The starting design is a 122-residue nanobody directed at a transposase from Bacillota. Binding is assessed throughout from how favorable the interface looks in a predicted complex, so structures and outcomes alike are computed rather than measured.

Target sequence: RCLVHIQRNICAKVRVSDRKEVANEFKEVYRSKSKEEAVTSLKKFIDKWKHKYPSMVKSLSNNDYLFTFYDYPESV

Starting nanobody: QVQLVESGGGSVQAGGSLRLSCAASGSIAGALGVGWYRQAPGKQRELVAAILKRGRLLYADFVKGRFTISRDNAKNTVYLQMNSLKPEDTAVYYCKALFLDVNSDELFHDYWGQGTQVTVSS

Folding the sequences together gives this model.
Amino acid sequence: RCLVHIQRNICAKVRVSDRKEVANEFKEVYRSKSKEEAVTSLKKFIDKWKHKYPSMVKSLSNNDYLFTFYDYPESV
Amino acid sequence: QVQLVESGGGSVQAGGSLRLSCAASGSIAGALGVGWYRQAPGKQRELVAAILKRGRLLYADFVKGRFTISRDNAKNTVYLQMNSLKPEDTAVYYCKALFLDVNSDELFHDYWGQGTQVTVSS
């Protein structure tokens, strides 16, 4: 199932049958150990899902985590 | 494409205030966020403050309580109000807009201004 705080907007745009797979694959982005690895994981995620869930992929432009991840990598 | 122009820098006495403006040539409403960064001589560029697309504000620990970021989407402009300035705030201040383009191979596109000098005298 989708994680509450990071992934709720993503999961709201995905059919129930795919939510676990989508959530697990997006988790690899925020669990990456480097900026390069995370950008690679995000590109893979987008390429896999953009044709099936174009609205979900487009919504990533509103995801605050992606800003903090990209511009604030050494935080916490 | 977006071009960013900073203004409002200058010299001020310690304890003084300055207001920086970042005017964009195109819409920044679609950016993941717009931030102010600074670089002092011999130091790495560091985030000062950012305003995210959904309106969340981020501040570096060193500026908490003294600086305020805001945005006017109608004017495509982001502001940094800097109060209680200290000599250690002396730096070139840069504005940056970050975009996510899910259709590009690079995904993330950042656009930087040329910078505006802030000098705080003791």

Numbering runs sequentially along each chain, without an antibody scheme. The nanobody sits on a largely helical surface. Its CDR3 covers a hydrophobic patch that includes target Leu42, Ile46, Leu66 and Tyr70, while CDR2 lies against target Asn62, Asp64 and Phe67. Binder Tyr37 and Lys96 make polar contacts with target Asp71. The starting design serves as the current lead until a step improves on it.

## Step 1: L98E+D105Y+F108V

In CDR3, Leu98 packs against target Phe67 and Tyr70, Asp105 pairs with target Lys43, and Phe108 covers target Val39, Leu42, Leu66 and Tyr70. Following these substitutions, the predicted complex is much less stable. The pose shifts, and Glu98 pairs with target Lys35 but lies near the like-charged Asp71. Tyr105 forfeits the salt bridge and Val108 covers less surface. Any of these could contribute.

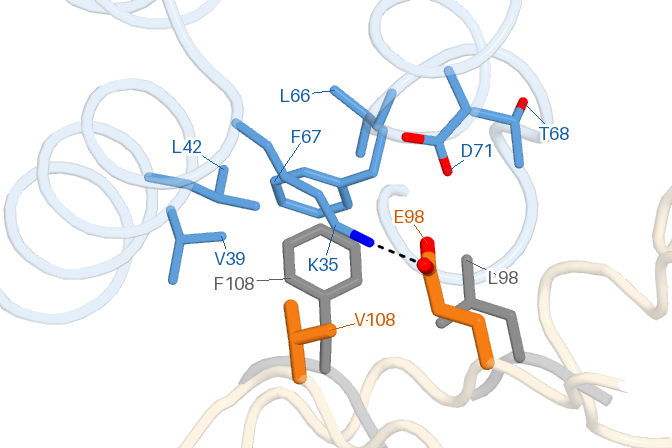
F108V and L98E near target Lys35, Phe67 and Asp71, with old side chains gray, new ones orange and target residues blue. Only one of the repeated predictions is pictured each time, with dashes for its possible hydrogen bonds; the discussion ignores those that don't recur across predictions.

## Step 2: A50R+R54Y+L58F

In CDR2, Ala50 and Leu58 touch target Phe67, and Arg54 rests on target Asn62. In this variant, predicted recognition is poorer than in the current lead. Arg50 adds a salt bridge to target Asp71 and Tyr54 stays on Asn62, but Phe58 finds no steady partner. Lost packing may outweigh the new charge pair.

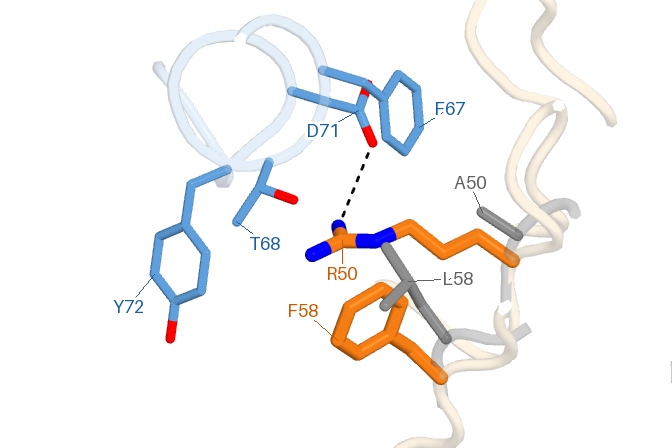
A50R and L58F near target Phe67 and Asp71.

## Step 3: L52Y+K53S

CDR2's Leu52 lies against target Asp64 and Phe67, while Lys53 hydrogen-bonds to target Asn62. Placed in the current lead, the pair shifts predicted binding unfavorably. Ser53 bonds to Asp64 instead, and binder positions 52 and 58 both leave Phe67, a possible source of the loss.

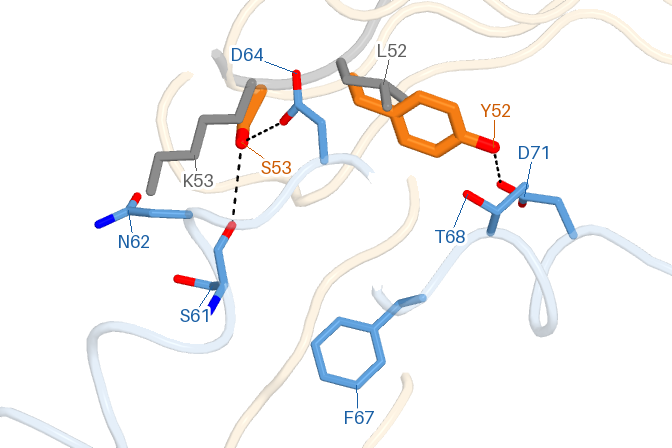
L52Y and K53S near target Asn62, Asp64 and Phe67.

## Step 4: N103D

Asn103 in CDR3 only grazes target Lys50. Following N103D, the modelled complex is about equally stable, and the substitution is not kept. Asp103 forms a salt bridge with Lys50, but the cost of shedding water may cancel its benefit.

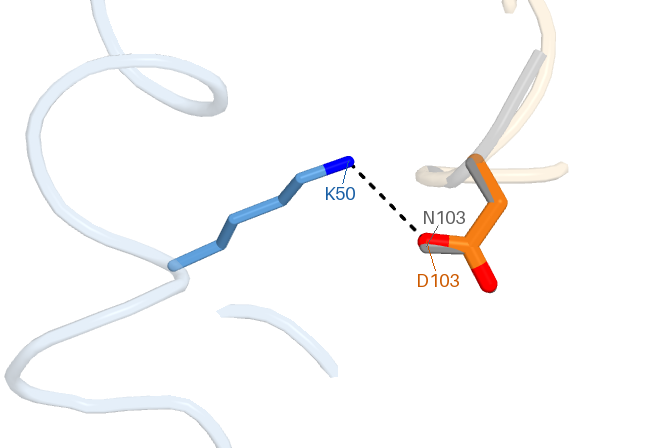
N103D beside target Lys50.

## Step 5: L98F

Binder Leu98 rests on target Phe67 and Tyr70. In the L98F variant, predicted recognition is far poorer. Phe98 keeps Phe67 but trades Tyr70 for the charged Asp71, suggesting that a rigid ring fits this space badly.

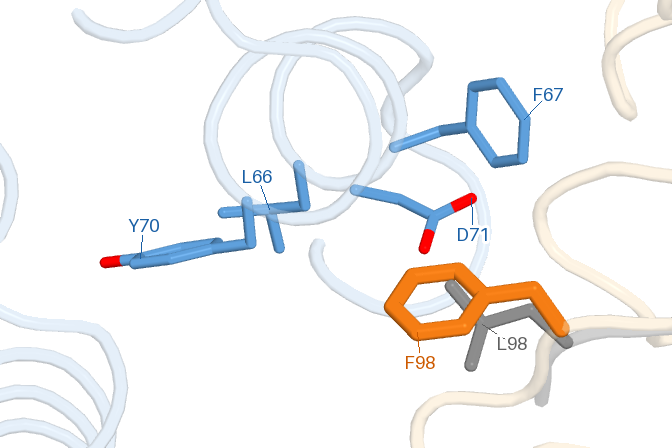
L98F near target Phe67, Tyr70 and Asp71.

## Step 6: V102I+S104W

In CDR3, Val102 touches target Ile46 and Val57, and Ser104 has a backbone hydrogen bond with target Lys43. Together, the substitutions shift predicted binding unfavorably. Ile102 additionally reaches target Lys58, but Trp104 loses the bond and gains no steady contact, so its bulk probably goes unused.

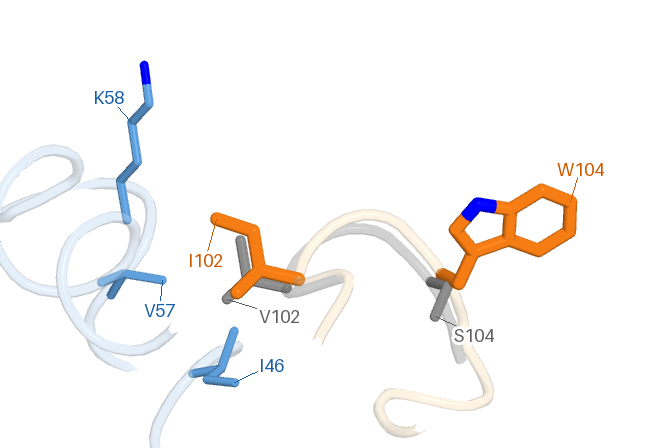
V102I and S104W with target Ile46, Val57 and Lys58.

## Step 7: F108L

Binder Phe108 spans target Val39, Leu42, Leu66 and Tyr70. Following F108L, the computed complex is less stable. Leu108 merely brushes Val39, apparently too small to fill the hydrophobic patch.

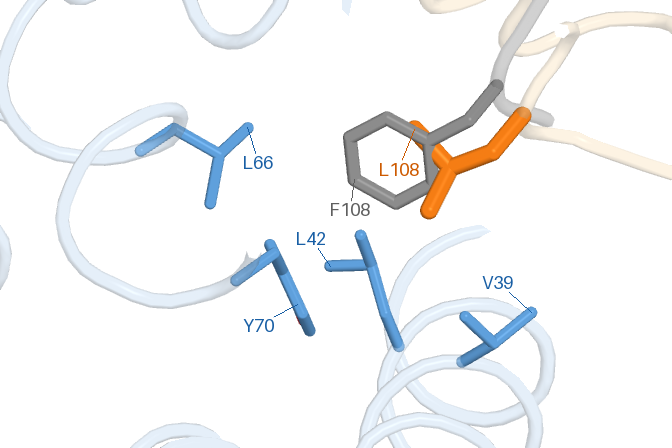
F108L near target Val39, Leu42, Leu66 and Tyr70.

## Step 8: A31S+L57T+L100F

Ala31 in CDR1 and Leu57 in CDR2 have no steady target partners, while Leu100 in CDR3 touches target Leu60. Predicted recognition improves in this variant, which becomes the current lead. Phe100 spreads across target Leu42, Leu60, Ser61 and Leu66, although binder Asp105 loses its salt bridge. Ser31 and Thr57 stay out of contact. Fuller hydrophobic packing is a plausible explanation, but no substitution is tested alone.

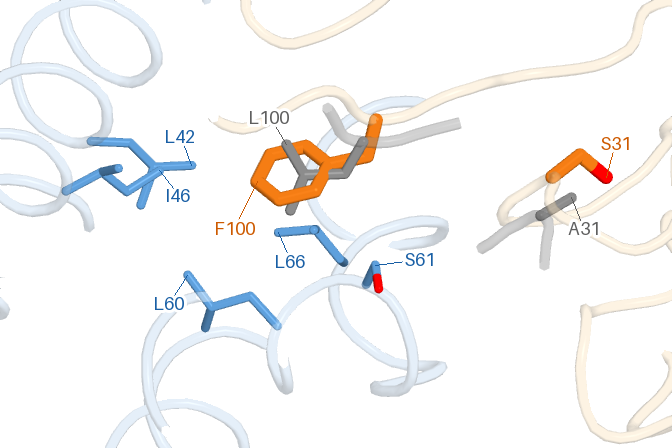
L100F and A31S with target Leu42, Leu60, Ser61 and Leu66.

## Step 9: L58V+F108L

Binder Leu58 touches target Phe67, and Phe108 now includes target Phe69 among its partners. Placed in the current lead, the pair shifts predicted binding sharply for the worse. Val58 only skims target Thr68, Leu108 retains just Tyr70, and CDR3 loses backbone bonds to target Lys43. Both smaller side chains probably leave gaps.

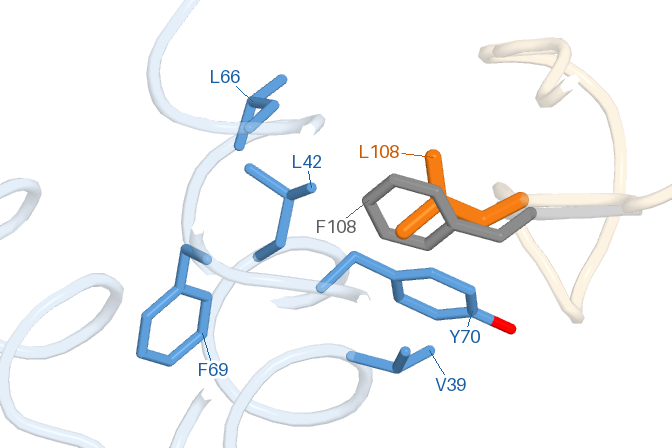
F108L near target Leu42, Phe69 and Tyr70.

## Step 10: A50Y+K53N+V102W

Binder Ala50 touches target Phe67, Lys53 bonds to target Asn62, and Val102 packs against target Ile46 and Val57. Following these substitutions, the predicted complex is much less stable. Tyr50 stays on Phe67, Asn53 makes only glancing contacts, and Trp102 extends to target Lys50 and Lys58. Binder Leu32 and Leu98 lose Phe67, so the added bulk may displace existing packing.

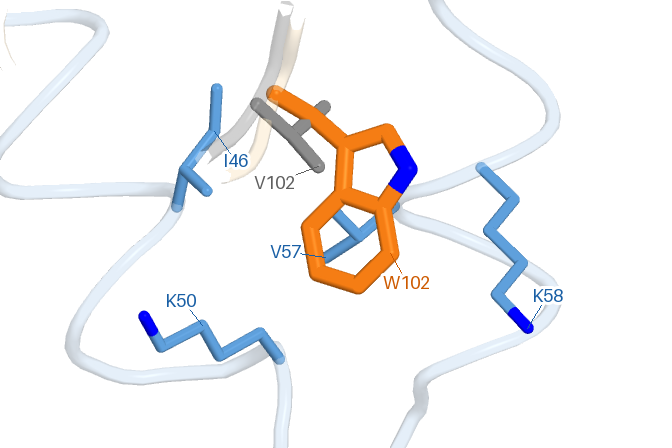
V102W near target Ile46, Lys50, Val57 and Lys58.

## Step 11: L52Y+K53S

This pair returns in the newer lead, where Leu52 still touches target Asp64 and Phe67 and Lys53 bonds to target Asn62. Predicted recognition is far poorer. Tyr52 keeps both partners, Ser53 hardly engages Asp64, and CDR3 loses contacts with target Lys43 and Leu66. These changes do not readily explain so large a drop.

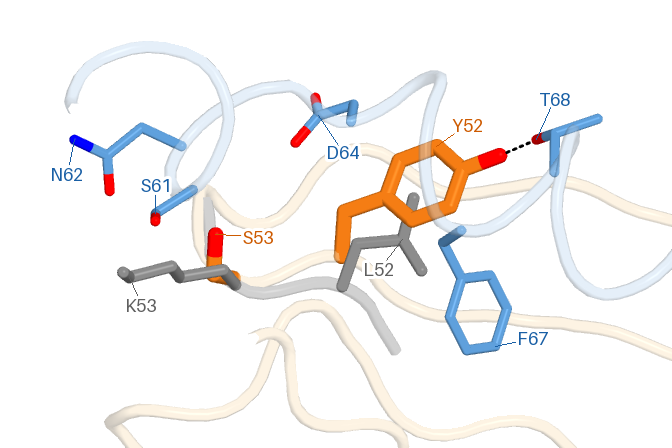
L52Y and K53S near target Asn62, Asp64 and Phe67.

## Step 12: L32V+L52Y

Leu32 in CDR1 touches target Ser61, Leu66 and Phe67, and binder Leu52 lies on Asp64 and Phe67. The pair shifts predicted binding favorably and is carried forward. Val32 gives up Leu66, while Tyr52 keeps its packing and adds a hydrogen bond to target Asp71. The smaller valine may let the tyrosine settle where both its ring and its hydroxyl are useful.

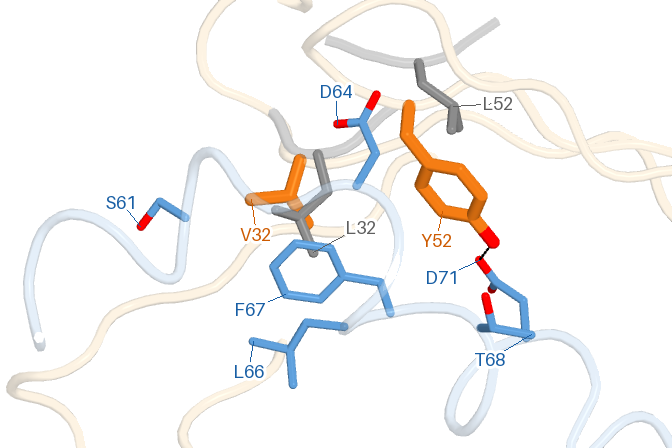
L52Y and L32V near target Leu66, Phe67 and Asp71.

## Step 13: Y52H

Binder Tyr52 links target Asp64, Phe67 and Asp71. Following Y52H, the modelled complex is less stable. His52 hydrogen-bonds to Asp71 and the Asp64 backbone but leaves Phe67, and binder Tyr37 loses a bond to Asp71. Polar contacts alone seem not to replace tyrosine's aromatic packing.

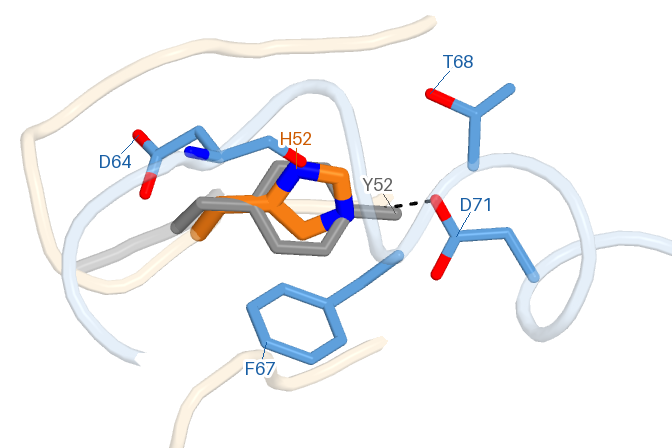
Y52H near target Asp64, Phe67 and Asp71.

## Step 14: K53S

Binder Lys53 bonds to target Asn62 and, through backbone, to Asp64. In the K53S variant, predicted recognition improves, making it the current lead. Ser53 only grazes target Ser61 and Asp64, so the contacts do not explain the gain. This design differs from the step 11 variant solely by L32V, which indicates that the Tyr52 and Ser53 pair depends on the residue at binder position 32.

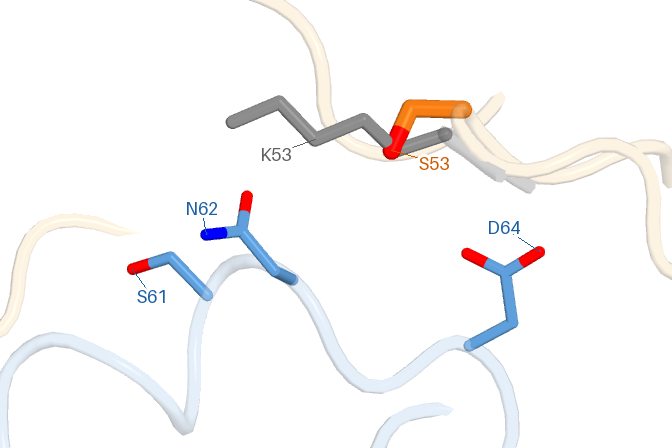
K53S near target Ser61, Asn62 and Asp64.

## Step 15: L98M

Binder Leu98 still rests on target Phe67 and Tyr70. Placed in the current lead, L98M shifts predicted binding strongly for the worse. Met98 keeps both partners, but the framework and CDR2 lose contacts with target Asp64, Asp71 and Tyr72. Leucine's branched shape may matter, since hydrophobicity alone does not suffice.

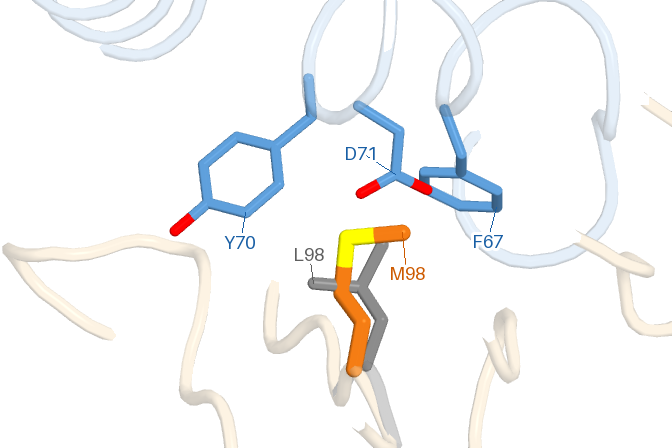
L98M near target Phe67, Tyr70 and Asp71.

## Step 16: Y52E+D105G

Binder Tyr52 packs on target Asp64 and Phe67 and bonds to Asp71, while Asp105 again pairs with target Lys43. Following these substitutions, the predicted complex is much less stable. Glu52 keeps only Phe67, and Gly105 cannot form the salt bridge. Placing a negative charge near two target aspartates probably adds to the cost.

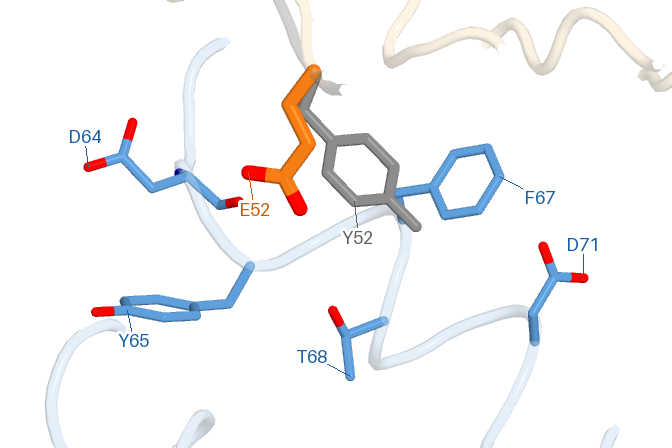
Y52E near target Asp64, Phe67 and Asp71.

## Step 17: R54Y+G55R+D110G

Binder Arg54 packs on target Asn62 and Asp64, and both it and Gly55 make backbone bonds with Asp64. Asp110 in CDR3 bonds to target Tyr70. Predicted recognition is far poorer in this variant. Tyr54 holds only Asn62, Arg55 and Gly110 lack steady partners, and several contacts with target Asp71 disappear. The CDR2 turn may need glycine's flexibility, though the three effects cannot be separated.

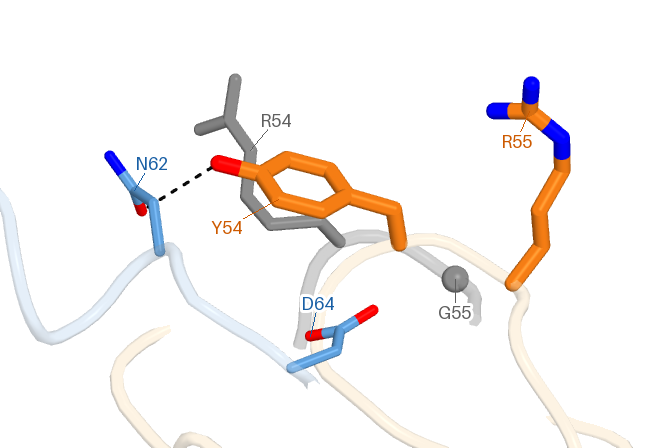
R54Y and G55R near target Asn62 and Asp64.

## Step 18: R56Y+V102D+D110V

Arg56 in CDR2 engages target Asp64, Tyr65 and Thr68. Binder Val102 touches target Ile46 and Val57, and Asp110 bonds to target Tyr70. Together, the substitutions shift predicted binding very unfavorably. The model cannot place this variant reliably, so its contacts are unknown. Removing two hydrogen-bonding side chains while charging a hydrophobic position is a likely cause.

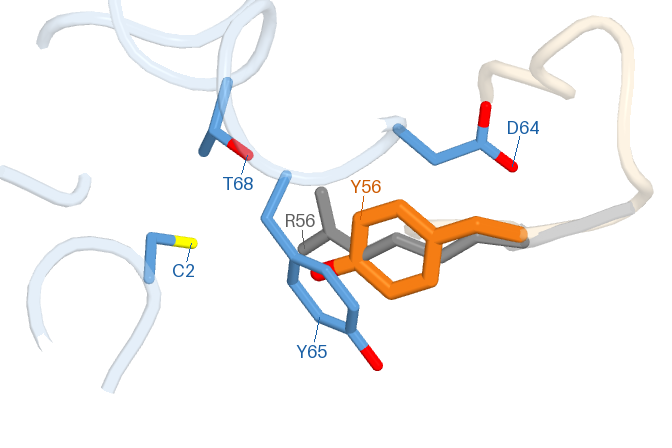
R56Y, laid onto the earlier design's pose, near target Asp64, Tyr65 and Thr68.

## The resulting design

The best design comes from step 14 and carries A31S+L32V+L52Y+K53S+L57T+L100F. Its predicted binding is far better than the starting design's, and its interface is modelled with confidence.

Final nanobody: QVQLVESGGGSVQAGGSLRLSCAASGSIAGSVGVGWYRQAPGKQRELVAAIYSRGRTLYADFVKGRFTISRDNAKNTVYLQMNSLKPEDTAVYYCKALFFDVNSDELFHDYWGQGTQVTVSS

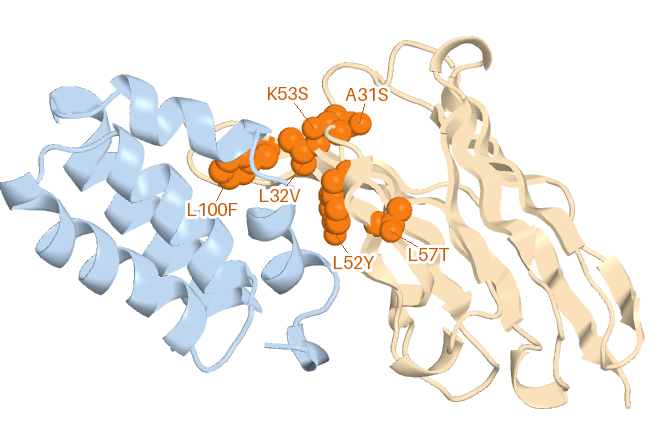
The final complex, with the target pale blue, the binder pale orange and side chains that differ from the start as orange spheres.

## What the target wants

The predictions favor closely fitted hydrophobic side chains in CDR3. Binder Phe100 and Phe108, supported by Val102 and Leu107, cover the patch around target Leu42, Ile46 and Phe67. Position 98 does best with leucine against target Phe67 and Tyr70.

Around target Asp64 and Asp71, they favor packing combined with hydrogen bonds. Binder Tyr52 supplies both when accompanied by Val32, and Ser53 helps in that setting. The best design also retains binder Arg54, Gly55 and Arg56 against target Asp64, Tyr37 and Lys96 against target Asp71, and Asp110 against target Tyr70, although none is tested individually.

The predictions argue against shrinking binder Phe108 or replacing Leu98 and, less conclusively, against acidic side chains near the target's aspartates or bulky additions at binder positions 50, 102 and 104. An extra salt bridge or a longer list of contacts does not by itself bring better predicted binding.